Nanobody mutations against an SCP2 domain

A tyrosine on a helix marks the site that this nanobody (VHH) faces on an SCP2 domain-containing protein from Parvularculaceae. Around it lie methionines, branched hydrophobic side chains, a glutamate and the edge of a strand. All structures and outcomes here are predictions from a model, and none has been checked by experiment.

Target sequence: MEELLAQAGDYFRRRFDGVIRIEIDNASSAIWVDGRTEPPVVSMQAPENVSSDFCLWRTSSNTLTRILSPETRRLEGAYIAGRLAISGDMAVMSRLEIGEE

Starting nanobody: QVQLQESGGGLVQPGGSLRLSCTASESLSLHYVLGWYRQISGKERELVARIILIFNRIDYSDSVKGRFTITRDNTKNTVYLQMNSLKRGDTAVYYCNARLVGYGGSEDIWGQGTQVTVSS

Structure prediction before any mutation:
Amino acid sequence: MEELLAQAGDYFRRRFDGVIRIEIDNASSAIWVDGRTEPPVVSMQAPENVSSDFCLWRTSSNTLTRILSPETRRLEGAYIAGRLAISGDMAVMSRLEIGEE
Amino acid sequence: QVQLQESGGGLVQPGGSLRLSCTASESLSLHYVLGWYRQISGKERELVARIILIFNRIDYSDSVKGRFTITRDNTKNTVYLQMNSLKRGDTAVYYCNARLVGYGGSEDIWGQGTQVTVSS
């Protein structure tokens, strides 16, 4: 979990005006990414003033480790392959800036 | 079940243009990937262009990049493929695809295909 938090902190660099909750299969805790600030705040605790309309990711720890790695297009590949489920406030995904040059 | 209807294929000279249309029988959720594939005679079906709706992202194969443009009219449930600067190697049956992405897998819906022939 600590490694995934650090990876997420490096991965989410730009404000995206939304909140993502990452649920990891067989884990007792979720990761929250609060993109309403710049830089986004990553935590195991839910941010303040989160509505029920956050973006939800469901995935395995192995898939999440690969998504958060610095290679491009792994997020989209995981989604298309069905290794990452996205629901809730899905409009966040079109505002998410990933793959910094 | 969502059904797809393609149109716009035909015979065109090299350097010419065609516009393909694909209309879905109902509006599609953000969980769809919409696209065009083609099958050149004697070869496997290959991706031409796709829109990944949830990311608002468009991918093109290298062979069509700069010549083909995929667009979407959500109000008409229609996806278009504008094909410019056509070459003889673009001759193929073009298929519309809608892929419903789910956790654990995906399901494809295909149109019946429309022939594009580039010949002088």
């Amino acid at each position: 979990m600590e490694e995934l938090l650090a990876q997420a902190g490096d991965y989410f660099r730009r404000r995206f005006d939304g909140v993502i909750r990452i649920e990891i299969d067989n884990a007792s805790s979720a990761i929250w990414v609060d993109g309403r600030t710049e830089p986004p705040v990553v935590s195991m605790q839910a941010p303040e003033n989160v509505s029920s309309d956050f973006c939800l990711w469901r995935t395995s720890s192995n898939t999440l480790t690969r998504i958060l790695s610095p290679e491009t297009r792994r997020l989209e590949g995981a989604y298309i392959a069905g290794r990452l489920a996205i629901s809730g406030d899905m409009a966040v995904m079109s505002r998410l800036e990933i793959g910094e040059e | 079940q969502v059904q797809l209807q393609e149109s716009g294929g035909g015979l065109v000279q090299p350097g010419g243009s065609l516009r393909l249309s694909c209309t879905a029988s109902e509006s599609l959720s953000l969980h769809y990937v919409l696209g065009w594939y083609r099958q050149i005679s004697g070869k496997e079906r290959e991706l031409v262009a796709r829109i990944i709706l949830i990311f608002n992202r468009i991918d093109y194969s290298d062979s069509v990049k700069g010549r083909f443009t995929i667009t979407r009219d959500n109000t008409k449930n229609t996806v278009y493929l504008q094909m410019n600067s056509l070459k003889r190697g673009d001759t193929a049956v073009y298929y519309c695809n809608a892929r419903l992405v789910g956790y654990g897998g995906s399901e494809d819906i295909w149109g019946q295909g429309t022939q594009v022939t580039v010949s002088s």

Numbering is sequential along each chain, not by an antibody scheme. Mutations are always in the binder, and each trial is compared with the baseline, the best design so far. At the start, the binder's CDR1 meets target Y79 and M90, CDR2 covers the helical residues around Y79, and CDR3 reaches the loop and strand at G82 to A85.

Trial 1. V33I in CDR1 and G102S in CDR3 alter residues that only graze target I80 and G82, respectively. The design ranks better and becomes the baseline. I33 now rests against I80, while S102 stays as marginal as the glycine. The extra carbon of isoleucine probably closes a small hydrophobic gap, though the two mutations are not tested separately.

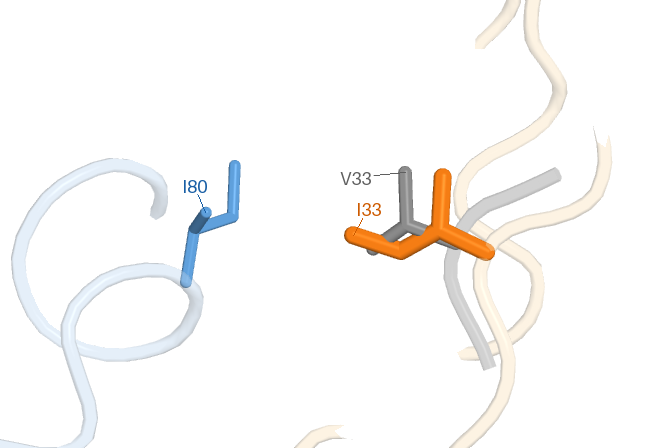
V33I beside target I80, with the old side chain in gray, the new one in orange and the target in blue. The close-ups each come from a single predicted structure, whose polar contacts are dashed; the description keeps to bonds found in a majority of the models.

Trial 2. L28I and H31G are both in CDR1. L28 has no lasting contact, whereas H31 hydrogen-bonds to target Y79 and leans on M90. Predicted affinity falls, and the baseline stays. I28 remains off the interface, and G31 bonds to Y79 through its backbone but offers M90 no side chain. That loss may outweigh the packing gained by binder I52 on Y79 and binder Y103 on D25.

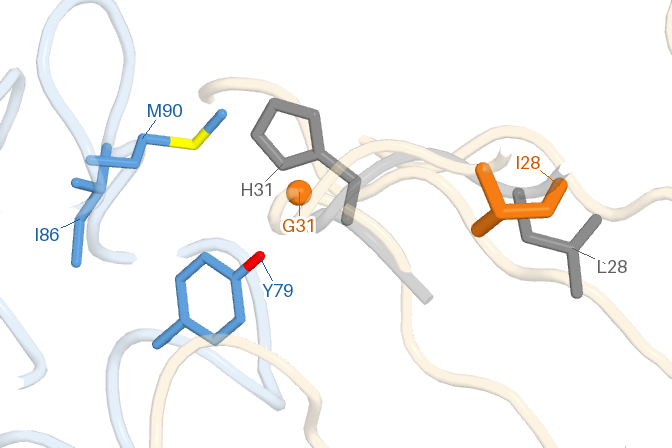
H31G and L28I, with target Y79, I86 and M90.

Trial 3. H31F, F55N, R57Q and V101R span all three loops. H31 touches target Y79 and M90, and V101 touches Y79. In CDR2, F55 lies against L75, E76, Y79 and M93, while R57 forms a salt bridge with E76 near the like-charged R73. The variant ranks far worse, and the model cannot place it reliably. Giving up both an aromatic contact and a charge pair is a plausible cause.

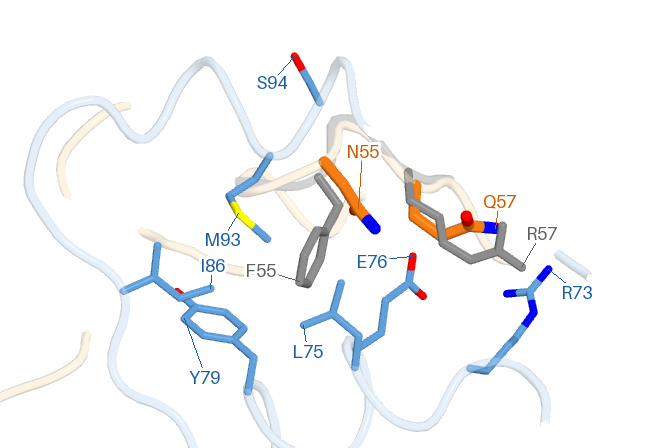
F55N and R57Q laid onto the earlier pose, near target R73, L75, E76, Y79 and M93.

Trial 4. The mutations are L30F, I54K, V101I and Y103W. L30 in CDR1 touches target M90, I54 in CDR2 sits among Y79, I86, M90 and M93, and V101 meets Y79. Y103 hydrogen-bonds to D25 and covers R83 to A85. Predicted affinity falls sharply, with no dependable pose. A lysine charge in the hydrophobic surroundings of position 54 is one suspect, and the larger rings may add crowding.

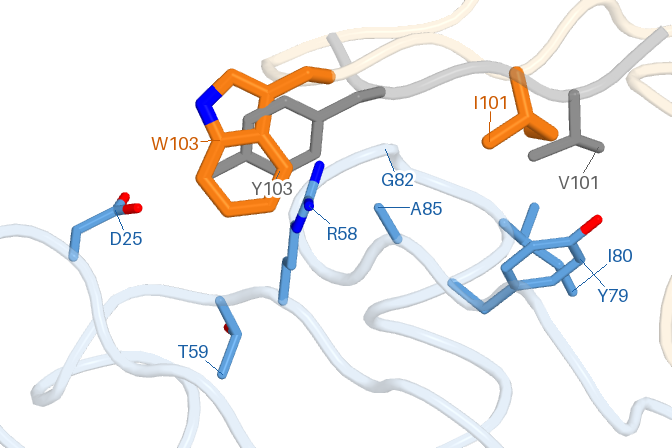
Y103W and V101I, with target D25, R58, Y79, G82 and A85.

Trial 5. F55I accompanies V101L, S102D and Y103T in CDR3. The old residues meet the target at L75, E76, Y79 and M93 (F55), Y79 (V101), G82 lightly (S102), and D25 and R83 to A85 (Y103). This combination ranks much worse and has no well-defined placement. Two broad rings give way to small branched side chains, which may leave too little contact surface.

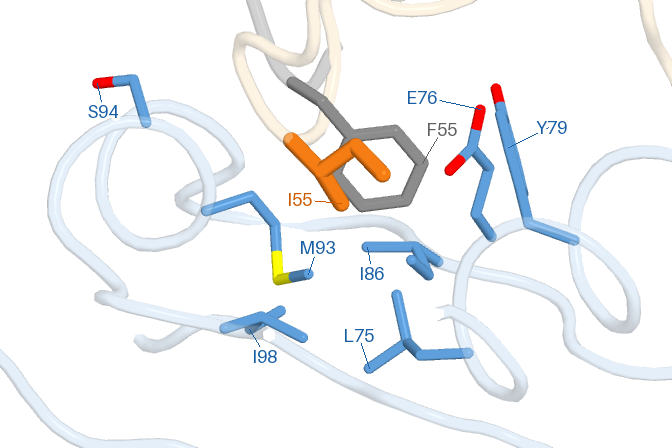
F55I, with target L75, E76, Y79 and M93.

Trial 6. H31N comes with V101T, Y103L and G104P. H31 engages target Y79 and M90, V101 touches Y79, Y103 meets D25 and R83 to A85, and G104 shares a backbone hydrogen bond with G82. Predicted affinity rises, and all four mutations enter the baseline. The pose shifts. N31 keeps M90, bonds to Y79 through its own backbone and adds a hydrogen bond to the backbone of I86. T101 settles on G82 and A85, L103 lies against R58 and A85 with a backbone bond to R58, and P104 has no regular partner. Binder I33 and I52 also gain Y79, and R57 gains I80. The benefit seems to come from reseating the loops together, so no single mutation takes the credit.

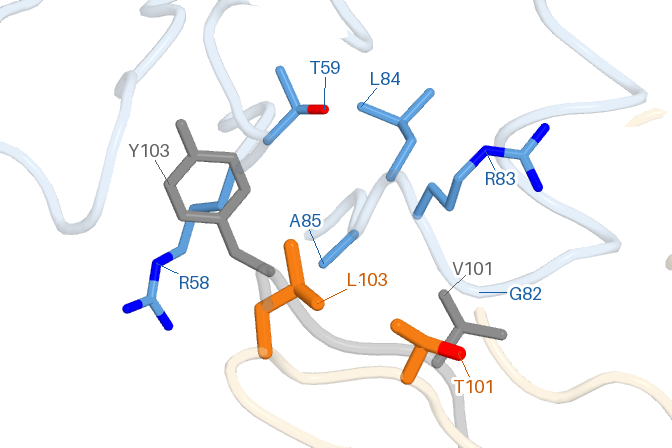
Y103L and V101T near target R58 and G82 to A85, with the old binder laid onto the new pose.

Trial 7. I54G removes the side chain held among target Y79, I86, M90 and M93, and L103I reshapes the one against R58 and A85. The result ranks far below the baseline. G54 only skims Y79 and the methionines, and I103 hardly reaches A85. Binder L30 loses M90 and N31 loses its hydrogen bonds, although F55 gains I86 and T101 gains Y79. An empty space at 54 could be loosening CDR1 as well.

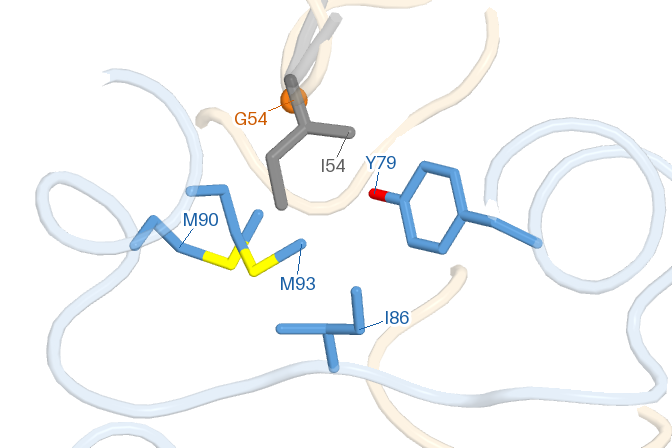
I54G, with target Y79, I86, M90 and M93.

Trial 8. R57Y replaces the arginine that pairs with target E76 and touches I80, while S102P replaces a serine just brushing A85. A large fall in predicted affinity follows. Y57 lies against E76 but cannot form a salt bridge. P102 contacts A85, yet binder T101 trades G82 and A85 for a bond to Y79, and N31 loses I86. Both the missing charge and a stiffer CDR3 may contribute.

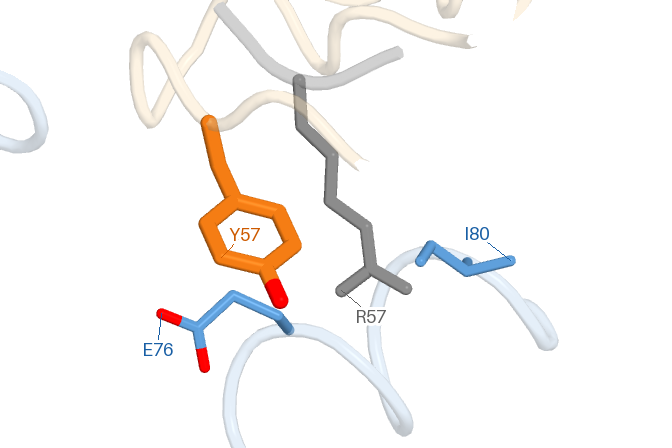
R57Y, with target E76 and I80.

Trial 9. I54V shortens the side chain facing target Y79, I86, M90 and M93, and T101P changes the residue on G82 and A85. The pair ranks far worse. V54 no longer reaches I86, P101 moves to Y79 and I80, and binder L103 loses its packing against R58. A less filled pocket and a rearranged CDR3 are both possible explanations.

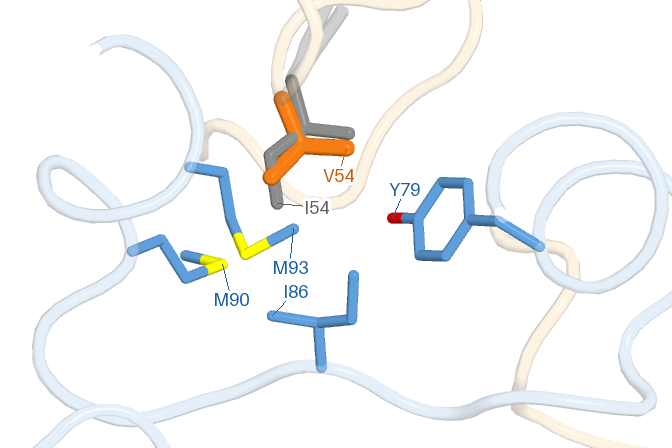
I54V, with target Y79, I86, M90 and M93.

Trial 10. I54V returns, this time with R50A, D59N and L103A. I54 has its usual hydrophobic partners, R50 and D59 in CDR2 only graze target I80, and L103 holds R58 and A85. Predicted affinity drops steeply. V54 keeps the partners of isoleucine here, but A50, N59 and A103 make no consistent contact, and binder N31 loses its bond to I86. Letting go of the target strands at 103 probably matters, and valine may fit more loosely despite touching the same residues.

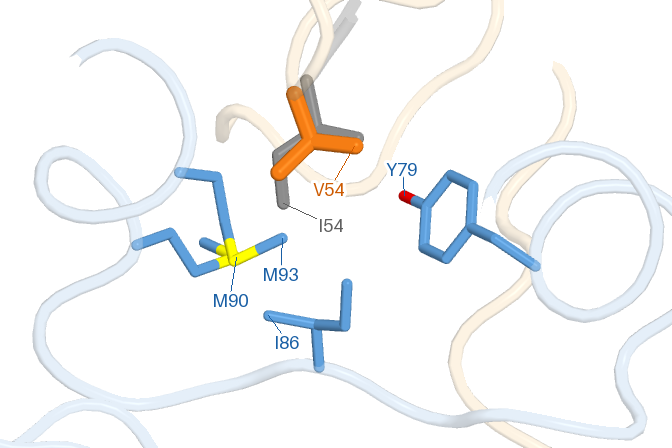
I54V against target Y79, I86, M90 and M93.

Trial 11. N31E, F55Y, R99A and T101V are combined. N31 bonds to target Y79 and I86, F55 covers L75, E76, Y79 and M93, R99 in CDR3 bonds to the backbone of I80, and T101 rests on G82 and A85. The design ranks far worse, with its position on the target uncertain. Alanine cannot supply the side-chain bond of arginine, and the new carboxylate and hydroxyl may be costly to bury.

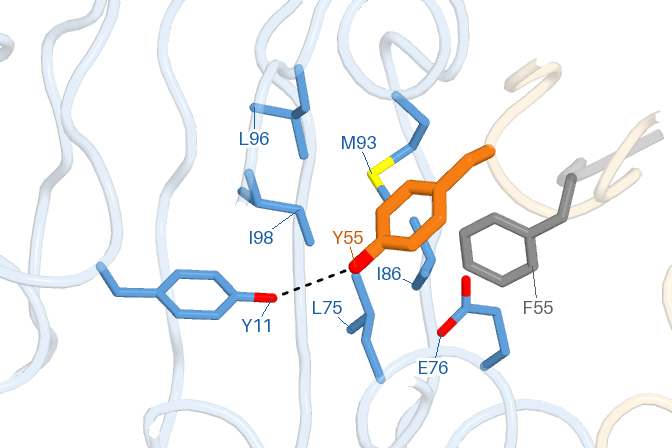
F55Y, with target Y11, L75, E76, I86 and M93.

Trial 12. I54A and S102G trim two side chains, the first nestled among target Y79, I86, M90 and M93 and the second scarcely touching A85. Predicted affinity falls a long way. A54 retains only Y79, G102 remains peripheral, and binder T101 slips off G82 and A85. As with glycine, too little side chain at 54 is the likeliest reason, though added CDR3 flexibility may play a part.

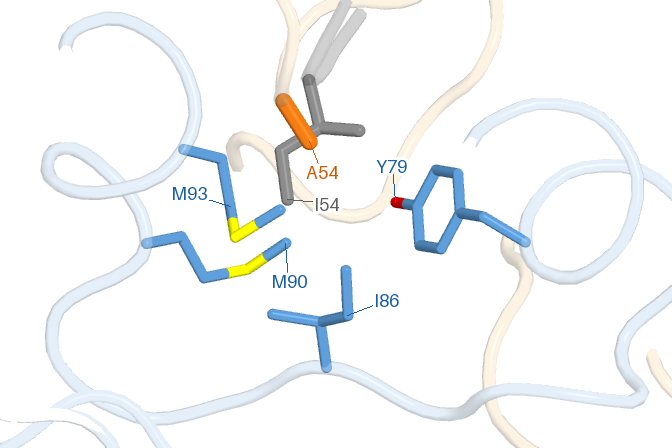
I54A, with target Y79, I86, M90 and M93.

Trial 13. I52R and F55E in CDR2 join R99K and S102E. I52 lies on target Y79 and I80, F55 on L75, E76, Y79 and M93, R99 bonds to the I80 backbone, and S102 is at the margin of A85. The variant ranks much worse and yields no trustworthy complex. Charges replace hydrophobic contacts, and E55 could also be repelled by target E76.

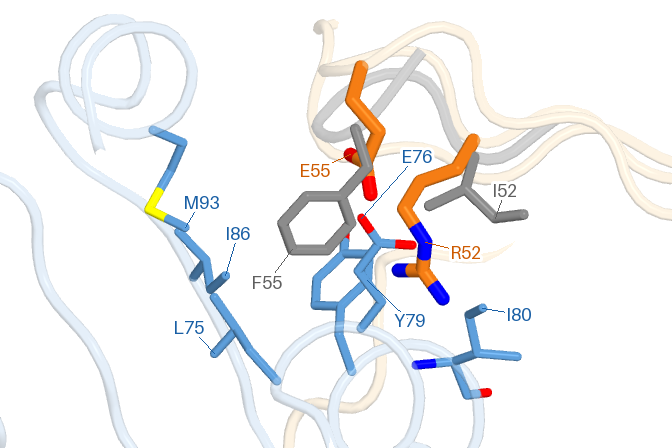
F55E and I52R laid onto the earlier pose, near target L75, E76, Y79, I80 and M93.

Trial 14. The set is L30I, N31M, F55Y and T101S. L30 and N31 share target M90, with N31 also bonding to Y79 and I86. F55 sits by L75, E76, Y79 and M93, and T101 by G82 and A85. Predicted affinity falls heavily, and the pose is unresolved. Methionine lacks the hydrogen-bonding amide of asparagine, and tyrosine again adds a hydroxyl in largely nonpolar surroundings, but neither effect is isolated.

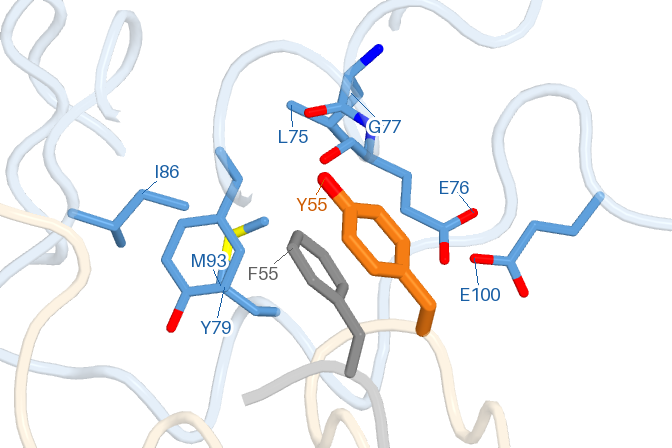
F55Y, with target L75, E76, Y79, I86 and M93.

Trial 15. R57K swaps the positive residue that bridges to target E76 and touches I80, and S102N enlarges the one grazing A85. The design ranks worse, so the baseline holds. K57 keeps the salt bridge but not the I80 contact, and N102 only brushes R58 and A85 to S87. Binder T101 leaves G82 and A85 for Y79 and the I86 backbone, while N31 loses its bond to Y79. Arginine may offer useful packing as well as charge.

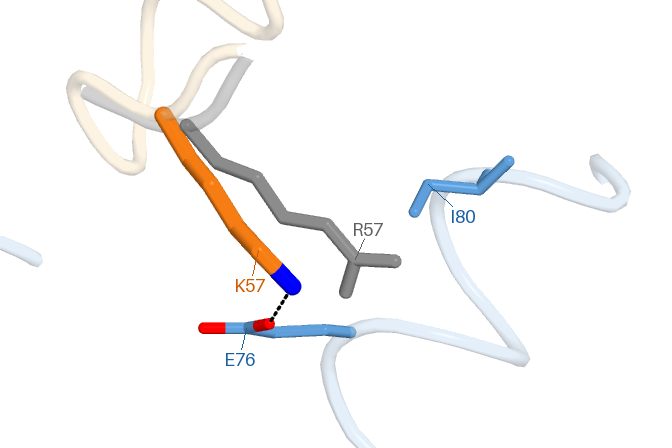
R57K, with target E76 and I80.

Trial 16. I54T, F55W, R57L and L103Y change the residues on target Y79, I86 and the methionines (I54), the patch around L75 (F55), E76 and I80 (R57), and R58 and A85 (L103). This one ranks far worse, and no reliable pose emerges. Added polarity at 54, extra bulk at 55 and 103, and the absence of a charge at 57 could each be responsible.

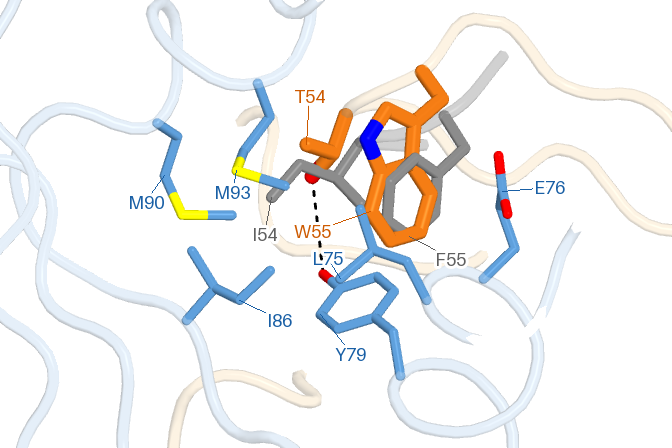
F55W and I54T, with target L75, E76, Y79, I86, M90 and M93.

Trial 17. I54L comes with L34I in CDR1 and L100R and D108N in CDR3. Only I54 has steady target contacts, with Y79, I86, M90 and M93. Predicted affinity rises, making this the new baseline. L54 keeps the same partners, the other new residues stay off the interface, and binder L103 adds target L84. The contacts explain little of the gain. Leucine may fit the pocket better, or the other mutations may act through loop shape or overall charge.

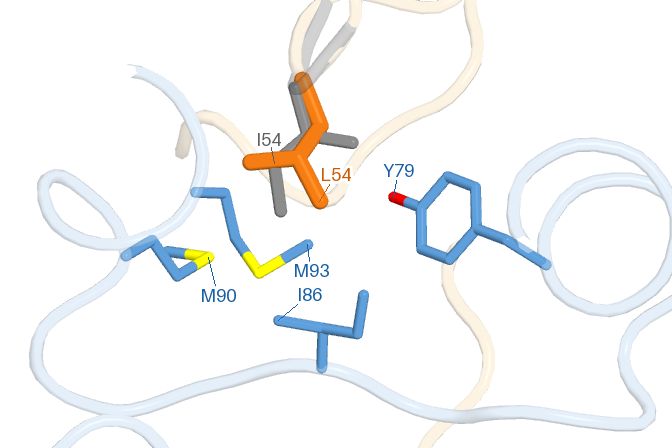
I54L, with target Y79, I86, M90 and M93.

Trial 18. L30N, N31F and I33V in CDR1 are joined by L103I. L30 touches target M90, N31 bonds to Y79 and I86, I33 lies on Y79 and I80, and L103 meets R58, L84 and A85. The variant ranks far below the baseline and cannot be placed with confidence. CDR1 probably gives up hydrophobic contact and the amide's hydrogen bond at once.

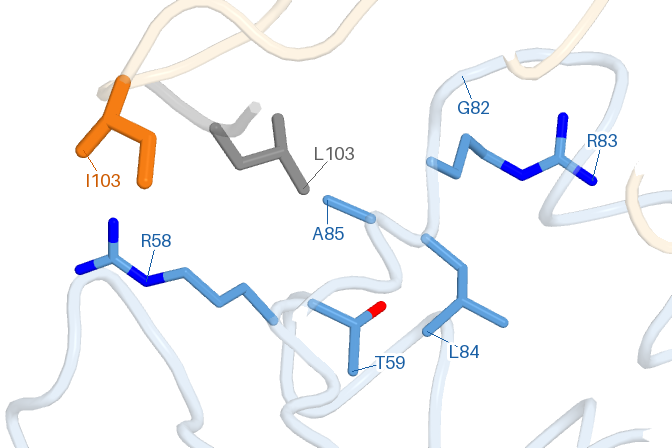
L103I laid onto the earlier pose, near target R58, L84 and A85.

Trial 19. L30V, N31D, L54F and R57L alter residues that all border the helical surface. L30 and N31 touch target M90, N31 also bonds to Y79 and I86, L54 sits among Y79, I86, M90 and M93, and R57 meets E76 and I80. Predicted affinity falls sharply, leaving no clear pose. Aspartate cannot donate a hydrogen bond as asparagine does, phenylalanine may overfill the pocket, and leucine cannot pair with E76.

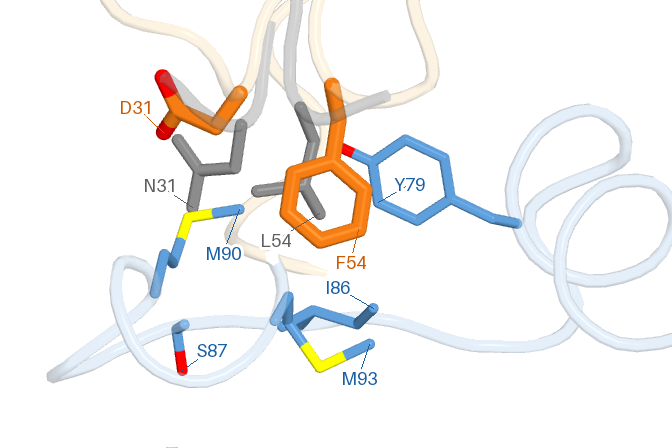
L54F and N31D, with target Y79, I86, S87, M90 and M93.

The best design overall is that of trial 17. It ranks far better than the start and has a confidently predicted interface. It carries H31N, V33I, L34I, I54L, L100R, V101T, G102S, Y103L, G104P and D108N.

Final nanobody: QVQLQESGGGLVQPGGSLRLSCTASESLSLNYIIGWYRQISGKERELVARIILLFNRIDYSDSVKGRFTITRDNTKNTVYLQMNSLKRGDTAVYYCNARRTSLPGSENIWGQGTQVTVSS

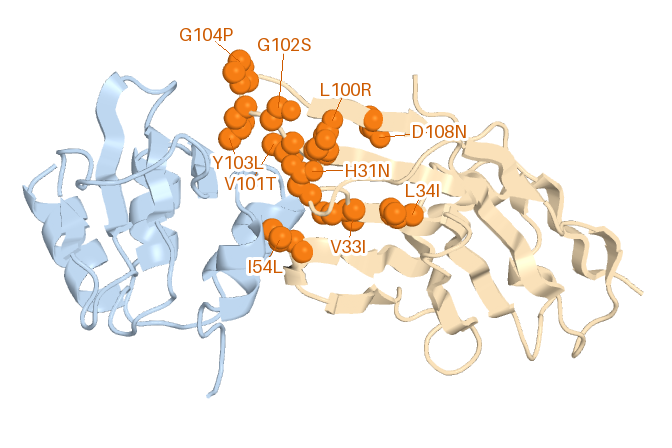
The whole final complex, with the target in pale blue, the binder in pale orange and the side chains that differ from the start as orange spheres.

The predictions favor a binder that surrounds target Y79 with close-fitting hydrophobic side chains. Binder I33 and I52 cover Y79 and I80, L30 meets M90, and position 54 suits leucine or isoleucine among Y79, I86, M90 and M93. Phenylalanine is favored at 55, since every variant that replaces it loses a reliable pose.

Around this core, the predictions favor asparagine at 31 for the backbone of target I86, arginine at 57 for E76 and I80, and arginine at 99 for the I80 backbone. Binder T101 and L103 extend the interface across target G82, L84, A85 and R58.

Because every trial combines mutations, these preferences are inferences. The modelled results argue against shrinking position 54, placing charged or polar groups at 52, 54 or 55, removing the positive charge at 57, and giving up the amide at 31.